Fitting a nanobody to an acidic patch on a Pseudomonas protein

A surface that mixes acidic side chains, exposed backbone and small hydrophobic patches poses an awkward problem. A binder has to cover the greasy parts while giving each polar group it buries a substitute for water. The target here, a DUF3203 domain-containing protein from Pseudomonas, presented such a surface across a short helix and its neighboring loops.

The target sequence was: MALWKIVFSRHNNTDVLMLDADSAPDVEQASKALLAHARVHFERQEADIDAQPEQTPAVRLAECYGITLTGIARSE

The starting binder, a 116-residue nanobody, was: QLQLVESGGGLVQAGGSLRLSCTASGSTHRMGWFRQGPGKEREFVAYISVGIGYTYYADSVKGRFTISRDNAKNTLYLQMNSLKSEDTAVYYCAASDPGYVKFQVWGKGTRVTVSS

A model of the two together, with the target as the first chain:
Amino acid sequence: MALWKIVFSRHNNTDVLMLDADSAPDVEQASKALLAHARVHFERQEADIDAQPEQTPAVRLAECYGITLTGIARSE
Amino acid sequence: QLQLVESGGGLVQAGGSLRLSCTASGSTHRMGWFRQGPGKEREFVAYISVGIGYTYYADSVKGRFTISRDNAKNTLYLQMNSLKSEDTAVYYCAASDPGYVKFQVWGKGTRVTVSS
Repeated sequence: MALWKIVFSRHNNTDVLMLDADSAPDVEQASKALLAHARVHFERQEADIDAQPEQTPAVRLAECYGITLTGIARSE
Repeated sequence: QLQLVESGGGLVQAGGSLRLSCTASGSTHRMGWFRQGPGKEREFVAYISVGIGYTYYADSVKGRFTISRDNAKNTLYLQMNSLKSEDTAVYYCAASDPGYVKFQVWGKGTRVTVSS
């Protein structure tokens, strides 16, 4: 197990979610982890225009929370 | 304060094409286009989520209009093809600030007239 930094942008700030994983998470895995984190820690926003219901985790982050995944790095 | 400046409006014959531009003075999360026709309520046209490039279109413009963005110039485009008289409107650029999904900032608009 290694510790990974999932780097994201929110409100013009850069922030980090720490994730334990055996290997480097890909964008989908990182986005899923970040989405699960956002559902607990951030408020879902009301959008002006409803997007289609089938969305990737990265699209859900952007459309519901205003969050963009910007990087994945090993913590060490 | 984020500012939006539209350009590219004009007079065009039905079936023609026109390209609108909108330059933002700062960072945005979403950018999009709305329009208001004579005697009508303002209606949604298209938007893009800047960071991930996700796009969404109103049904009335799908297949005819294409939204795109030049990140280096901080500029949003709307390519309008197969124009119809019902596309006549003032077109407004709109944007959300970073971290927000609602459109909060609006341009002054650019007029598009489609002659039949």

Every structure and binding change described here was computed from a model, and none was measured. Each variant was built on the best design so far, called the parent sequence.

The first variant made the mutation D97P in the binder's long third loop, where the aspartate had no lasting contact with the target. In the model, it seemed inconsequential for binding, and the parent sequence was kept. The proline found no partner either. Binder Y56 gained packing on target A51, while binder P98 lost its backbone hydrogen bond to target H11.

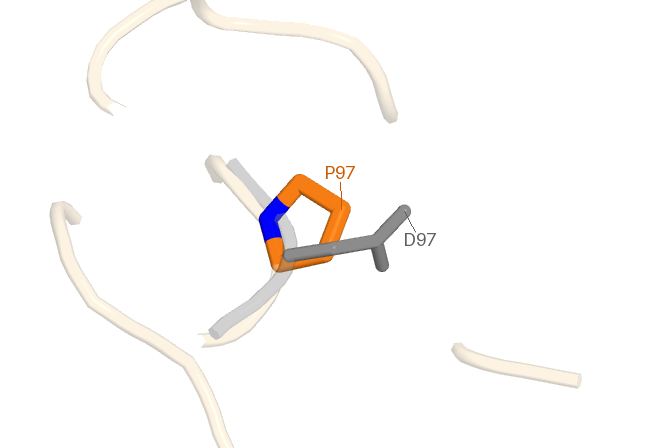
Binder mutation D97P is shown with the old side chain gray and the new one orange; target residues, blue in close-ups, are too distant to appear here. In every panel, a dashed line is a polar contact in that particular model; the discussion ignores those that don't recur across predictions.

The next variant paired Y47V with F103N. Binder Y47 had rested against target I49 and E63 and hydrogen-bonded to E63, while binder F103 held target D48 through packing and a backbone hydrogen bond. The pair was predicted to strongly disfavor complex formation and was dropped. No reliable bound arrangement emerged. Losing the aromatic rings may have hollowed out the interface, though neither loss was tested alone.

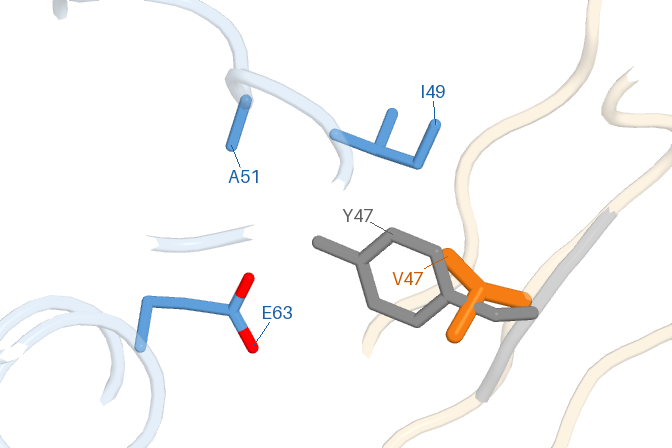
Binder mutation Y47V is overlaid on the earlier design's pose, beside target I49, A51 and E63.

S49N, I52V and D97P came together. Binder S49 had hydrogen-bonded to target E63, binder I52 lay against V59 and A62 on the target helix, and binder D97 had no steady partner. The combination appeared beneficial to predicted binding and became the parent sequence. The new N49 and V52 kept the same partners and P97 still had none, so the contacts did not explain the gain. D97P had been neutral alone, which pointed toward the other mutations or a joint effect.

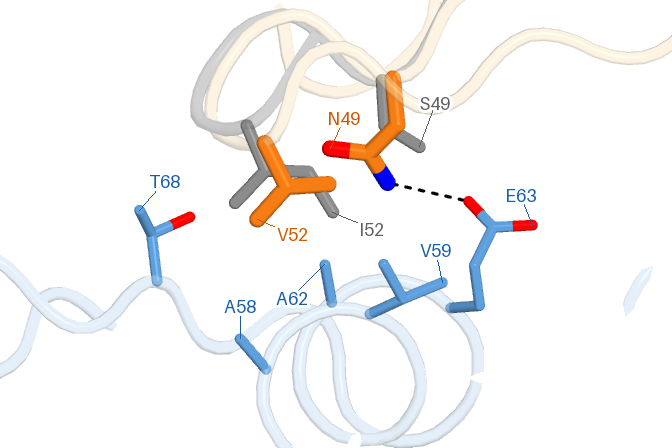
Binder mutations I52V and S49N are shown with target A58, V59, A62, E63 and T68.

P98Q replaced a binder proline that leaned on target N12. It was expected to be neutral for binding relative to the parent sequence, and was not adopted. The glutamine only grazed target S9, N12 and T68, and binder K102 lost contact with target E46. The proline ring was apparently dispensable.

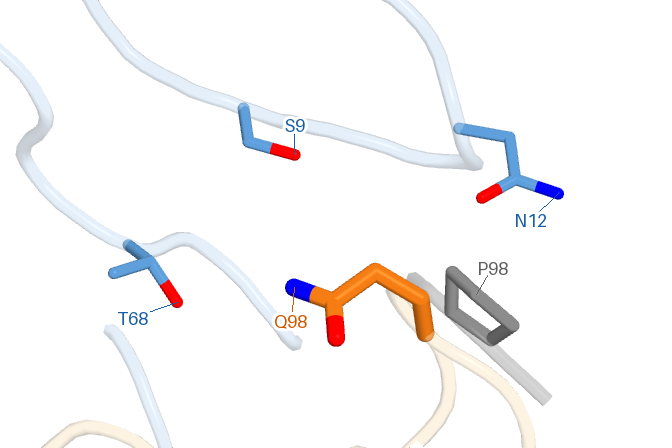
Binder mutation P98Q is shown with target S9, N12 and T68.

Another variant combined R30E with P98L, changing the binder arginine that formed a salt bridge with target E63 and the proline beside target N12. This was computed to be a sharply affinity-reducing change and was discarded. The model could not place the binder with confidence. The likelier cause was the charge reversal, which would set one carboxylate against another, although the leucine may have contributed.

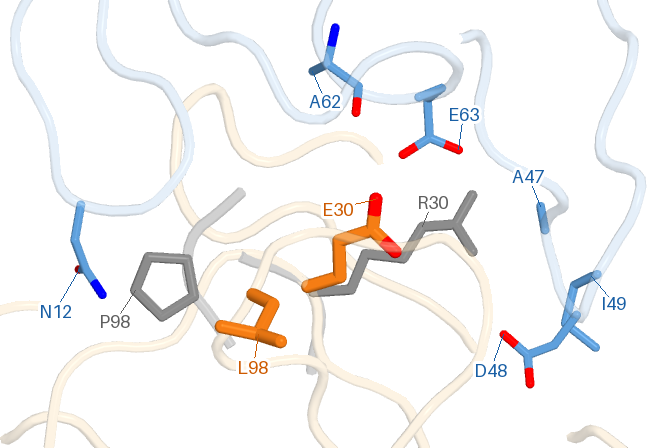
Binder mutations P98L and R30E are overlaid on the earlier design's pose, with target N12, D48, I49 and E63.

G99A added a methyl group to a binder glycine whose backbone hydrogen-bonded to target H11 and Q45. Placed in the parent sequence, it seemed highly unfavorable to modelled binding and was rejected. The alanine kept the bond to Q45 but merely pressed against H11, and binder Y100 lost its own contact with that histidine. The loop probably needed glycine's small size or backbone freedom to sit closely here.

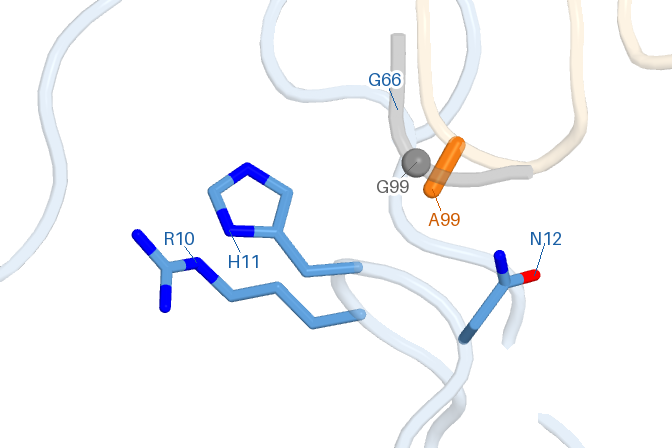
Binder mutation G99A is shown with target R10, H11, N12 and G66.

G51A and Y56R were then tried together. Binder G51 had only brushed target T68, and binder Y56 lay on target I49 and A51. The pair was predicted to favor complex formation and was carried forward. The new alanine rested on target T68, while the arginine hydrogen-bonded to the backbone of target D50 and lay along Q52. Binder R30 gained a hydrogen bond to the backbone of target I49, and binder N49 and Y54 gained packing on target E63 and Q55, respectively. Arginine plausibly suited this acidic loop, but the credit could not be divided between the mutations.

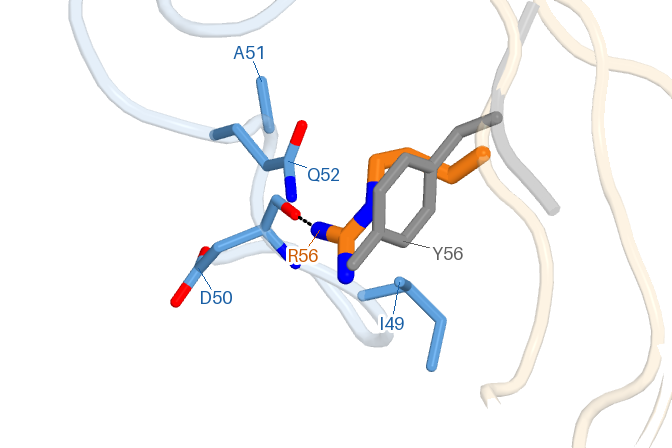
Binder mutation Y56R is shown with target I49, D50, A51 and Q52.

The following variant carried V52L, P98D and Y100G. These binder positions had touched the target at V59 and A62, at N12, and at H11, respectively. The set appeared very detrimental to computed binding and was dropped. Leucine additionally reached target A58, the aspartate's backbone bonded to target H11, and glycine scarcely met the target. Meanwhile, binder N49 and Y54 lost packing on target E63, and binder A51 left target T68. Crowding at the helix, added negative charge or a looser loop could each have been responsible.

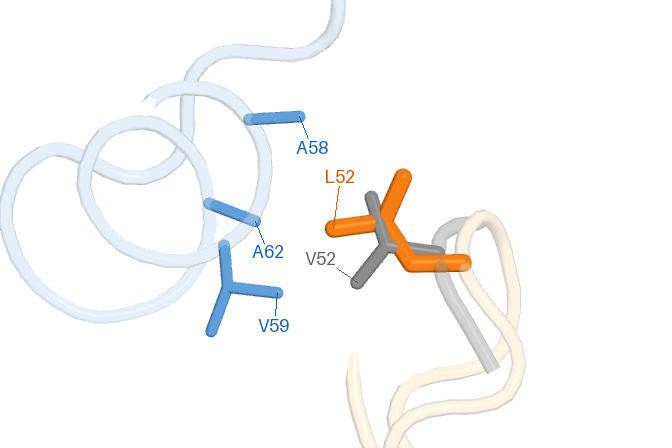
Binder mutation V52L is shown with target A58, V59 and A62.

Next came R56K, P98A and G99K. Binder R56 had engaged target D50 and Q52, binder P98 touched target N12, and binder G99 bonded to target H11 and Q45. The variant was predicted to be detrimental to binding relative to the parent sequence, which stayed. Binder K56 kept only the D50 backbone bond, A98 skimmed the target's H11, and K99 traded its bond to that histidine for packing. Binder H29 and A51 lost packing, despite new contacts elsewhere with target D48 and I49. The echo of G99A suggested, without proving, that replacing glycine was again costly.

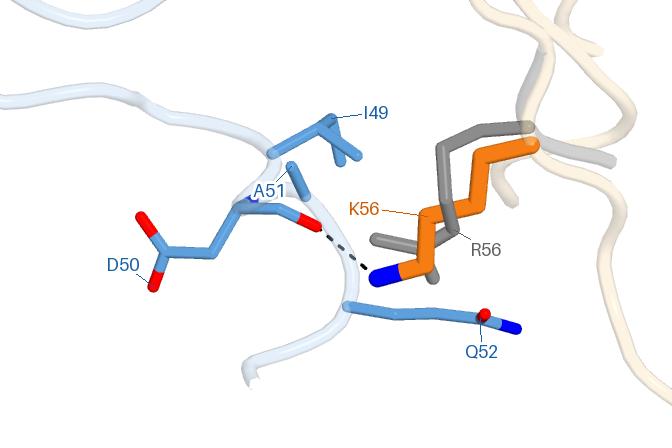
Binder mutation R56K is shown with target I49, D50, A51 and Q52.

H29F changed a histidine in the binder's first loop that sat against target A62 and G66 and hydrogen-bonded to the A62 backbone. It was modelled as an affinity-enhancing change and joined the parent sequence. Phenylalanine kept the packing without the hydrogen bond. Binder R56 gained contact with target I49, while binder A51 and K102 lost theirs with target T68 and D48. A nonpolar ring may simply have been a better cover for the alanine and glycine at the helix end.

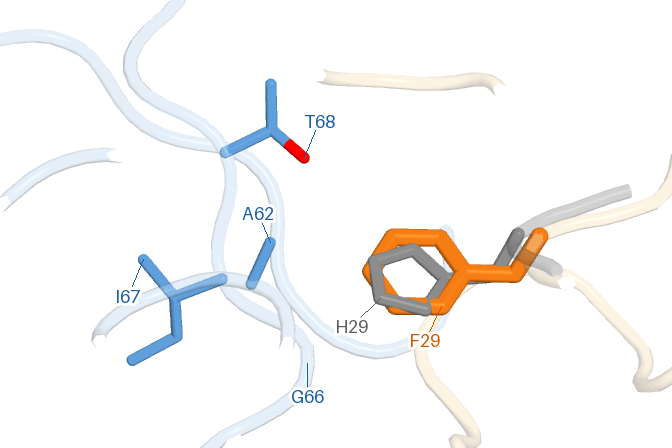
Binder mutation H29F is shown with target A62, G66, I67 and T68.

Y54R replaced a binder tyrosine nestled among target A51, Q55, V59 and E63, with a hydrogen bond to the backbone of target Q52. It seemed strongly unfavorable to predicted binding and was not kept. No dependable model of the complex resulted. Even near an acidic residue, a flexible positive side chain was apparently a poor substitute for a flat ring.

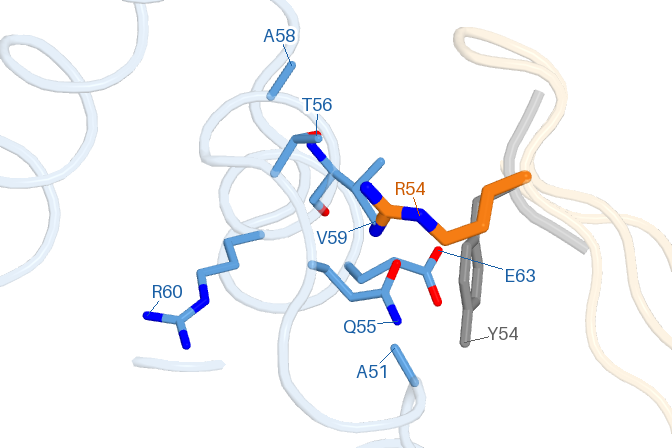
Binder mutation Y54R is overlaid on the earlier design's pose, with target A51, Q55, V59, R60 and E63.

V52I, R56Y and V101P were introduced together. Binder V52 had touched target V59 and A62, and binder R56 engaged target I49, D50 and Q52. Binder V101 lay against target Q45, A47 and E63, with a backbone hydrogen bond to Q45. By the model's estimate, the set greatly disfavored complex formation, and it was discarded. Isoleucine kept the helix contacts, and tyrosine packed on the loop without bonding to D50. Proline, which has no backbone NH to donate, lost the Q45 bond as well as the E63 contact. The missing hydrogen bonds were plausible causes, though neither was isolated.

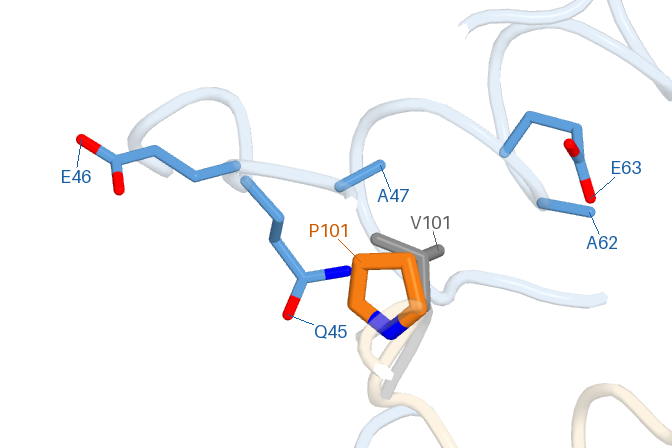
Binder mutation V101P is shown with target Q45, E46, A47, A62 and E63.

R30G removed the binder side chain that paired with target E63 and hydrogen-bonded to the backbone of target I49. It appeared severely detrimental to modelled binding and was rejected. The binder's placement became uncertain, as it had in the variant containing R30E. This time the mutation stood alone, supporting the idea that the arginine was an anchor.

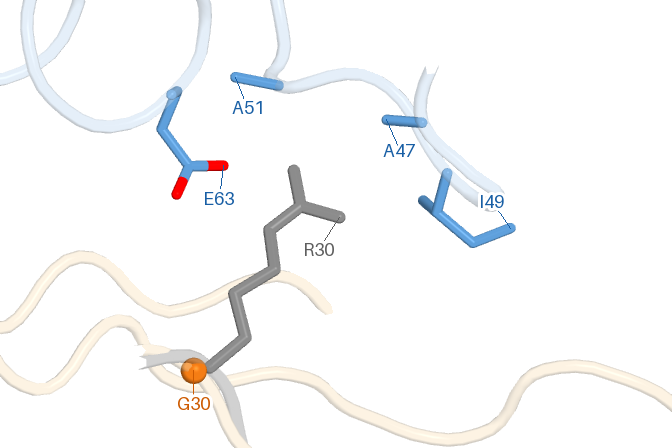
Binder mutation R30G is overlaid on the earlier design's pose, with target A47, I49, A51 and E63.

Y100L exchanged the binder tyrosine resting on target H11 for leucine. It was likely neutral for predicted binding, so the parent sequence stood. Leucine made only glancing contact with target H11 and Q45, and binder G99 lost its hydrogen bond to H11. That bond therefore seemed expendable, and its loss alone probably did not explain the G99A result.

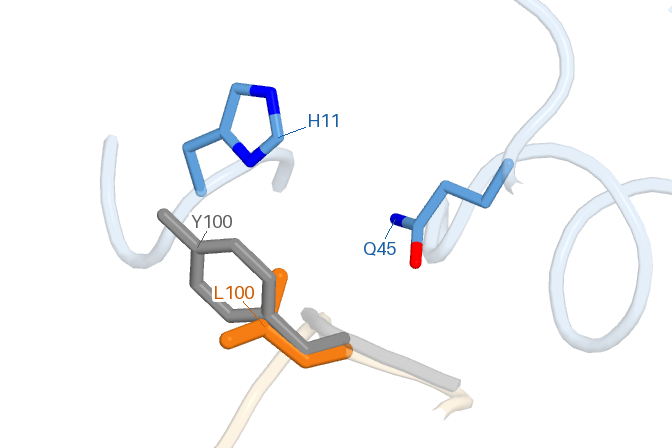
Binder mutation Y100L is shown with target H11 and Q45.

R56Y was also paired with F103Y. Binder R56 had lain along target I49 and Q52 and bonded to the D50 backbone, while binder F103 held target D48. This was computed to be a strongly affinity-reducing change and was dropped. With no trustworthy bound structure, the cause remained unclear. Both variants that restored tyrosine at binder position 56 fared badly, but the added hydroxyl at 103 could also have mattered.

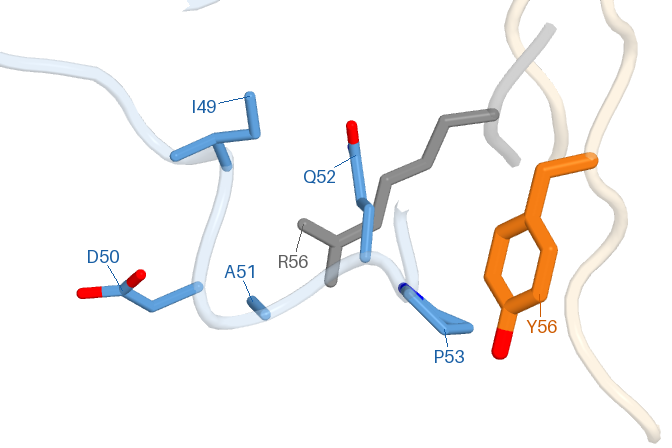
Binder mutation R56Y is shown with target I49, D50, A51, Q52 and P53.

Y54F took the hydroxyl off the binder tyrosine that bonded to the backbone of target Q52 and touched target A51, Q55, V59 and E63. It seemed unfavorable to computed binding, though less so than Y54R, and was not adopted. The ring packed on target Q52, V59 and E63, but the hydrogen bond vanished, as did the one from binder R30 to target I49. Both ring and hydroxyl probably helped to seat the target loop.

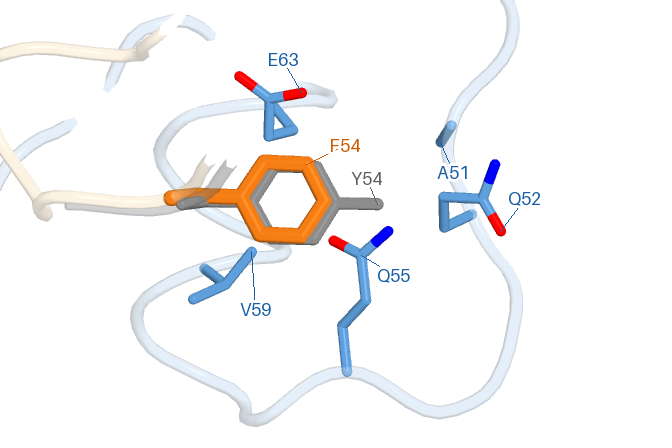
Binder mutation Y54F is shown with target A51, Q52, Q55, V59 and E63.

The best design overall carried H29F, S49N, G51A, I52V, Y56R and D97P. It was predicted to bind far better than the starting nanobody, with a confidently modelled interface.

Its sequence was: QLQLVESGGGLVQAGGSLRLSCTASGSTFRMGWFRQGPGKEREFVAYINVAVGYTRYADSVKGRFTISRDNAKNTLYLQMNSLKSEDTAVYYCAASPPGYVKFQVWGKGTRVTVSS

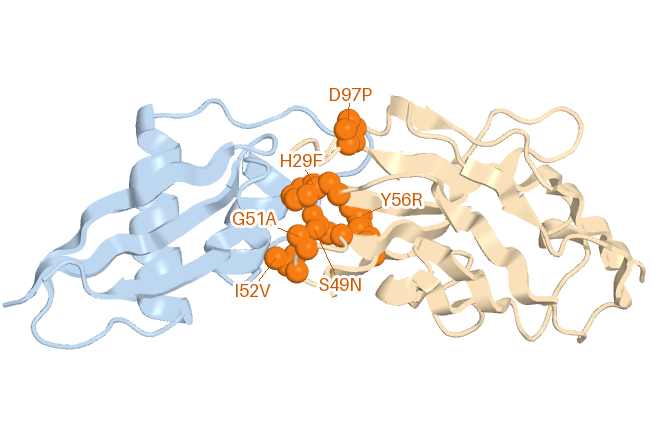
The whole final complex is shown with the target pale blue, the binder pale orange and the side chains that differ from the start as orange spheres.

The predictions favored a binder that surrounded target E63, with arginine at binder position 30 for the salt bridge and tyrosine at 47 and asparagine at 49 for hydrogen bonds. They favored nonpolar cover for the target helix, from phenylalanine at 29 and a compact residue such as valine at 52. Along the target's acidic loop, the preferred binder offered tyrosine at 54, arginine at 56, and packing with backbone hydrogen bonds from V101 and F103. Single mutations supported binder F29, R30, Y54 and G99 most directly, while the other preferences rested on combined changes.

Binder positions 98 and 100 each tolerated a substitution. The changes to avoid, according to the predictions, were removing or reversing the charge at 30, giving up the ring or hydroxyl at 54, and adding a side chain at 99. With less certainty, they also argued against proline at 101 and against shrinking the aromatic residues at 47 and 103.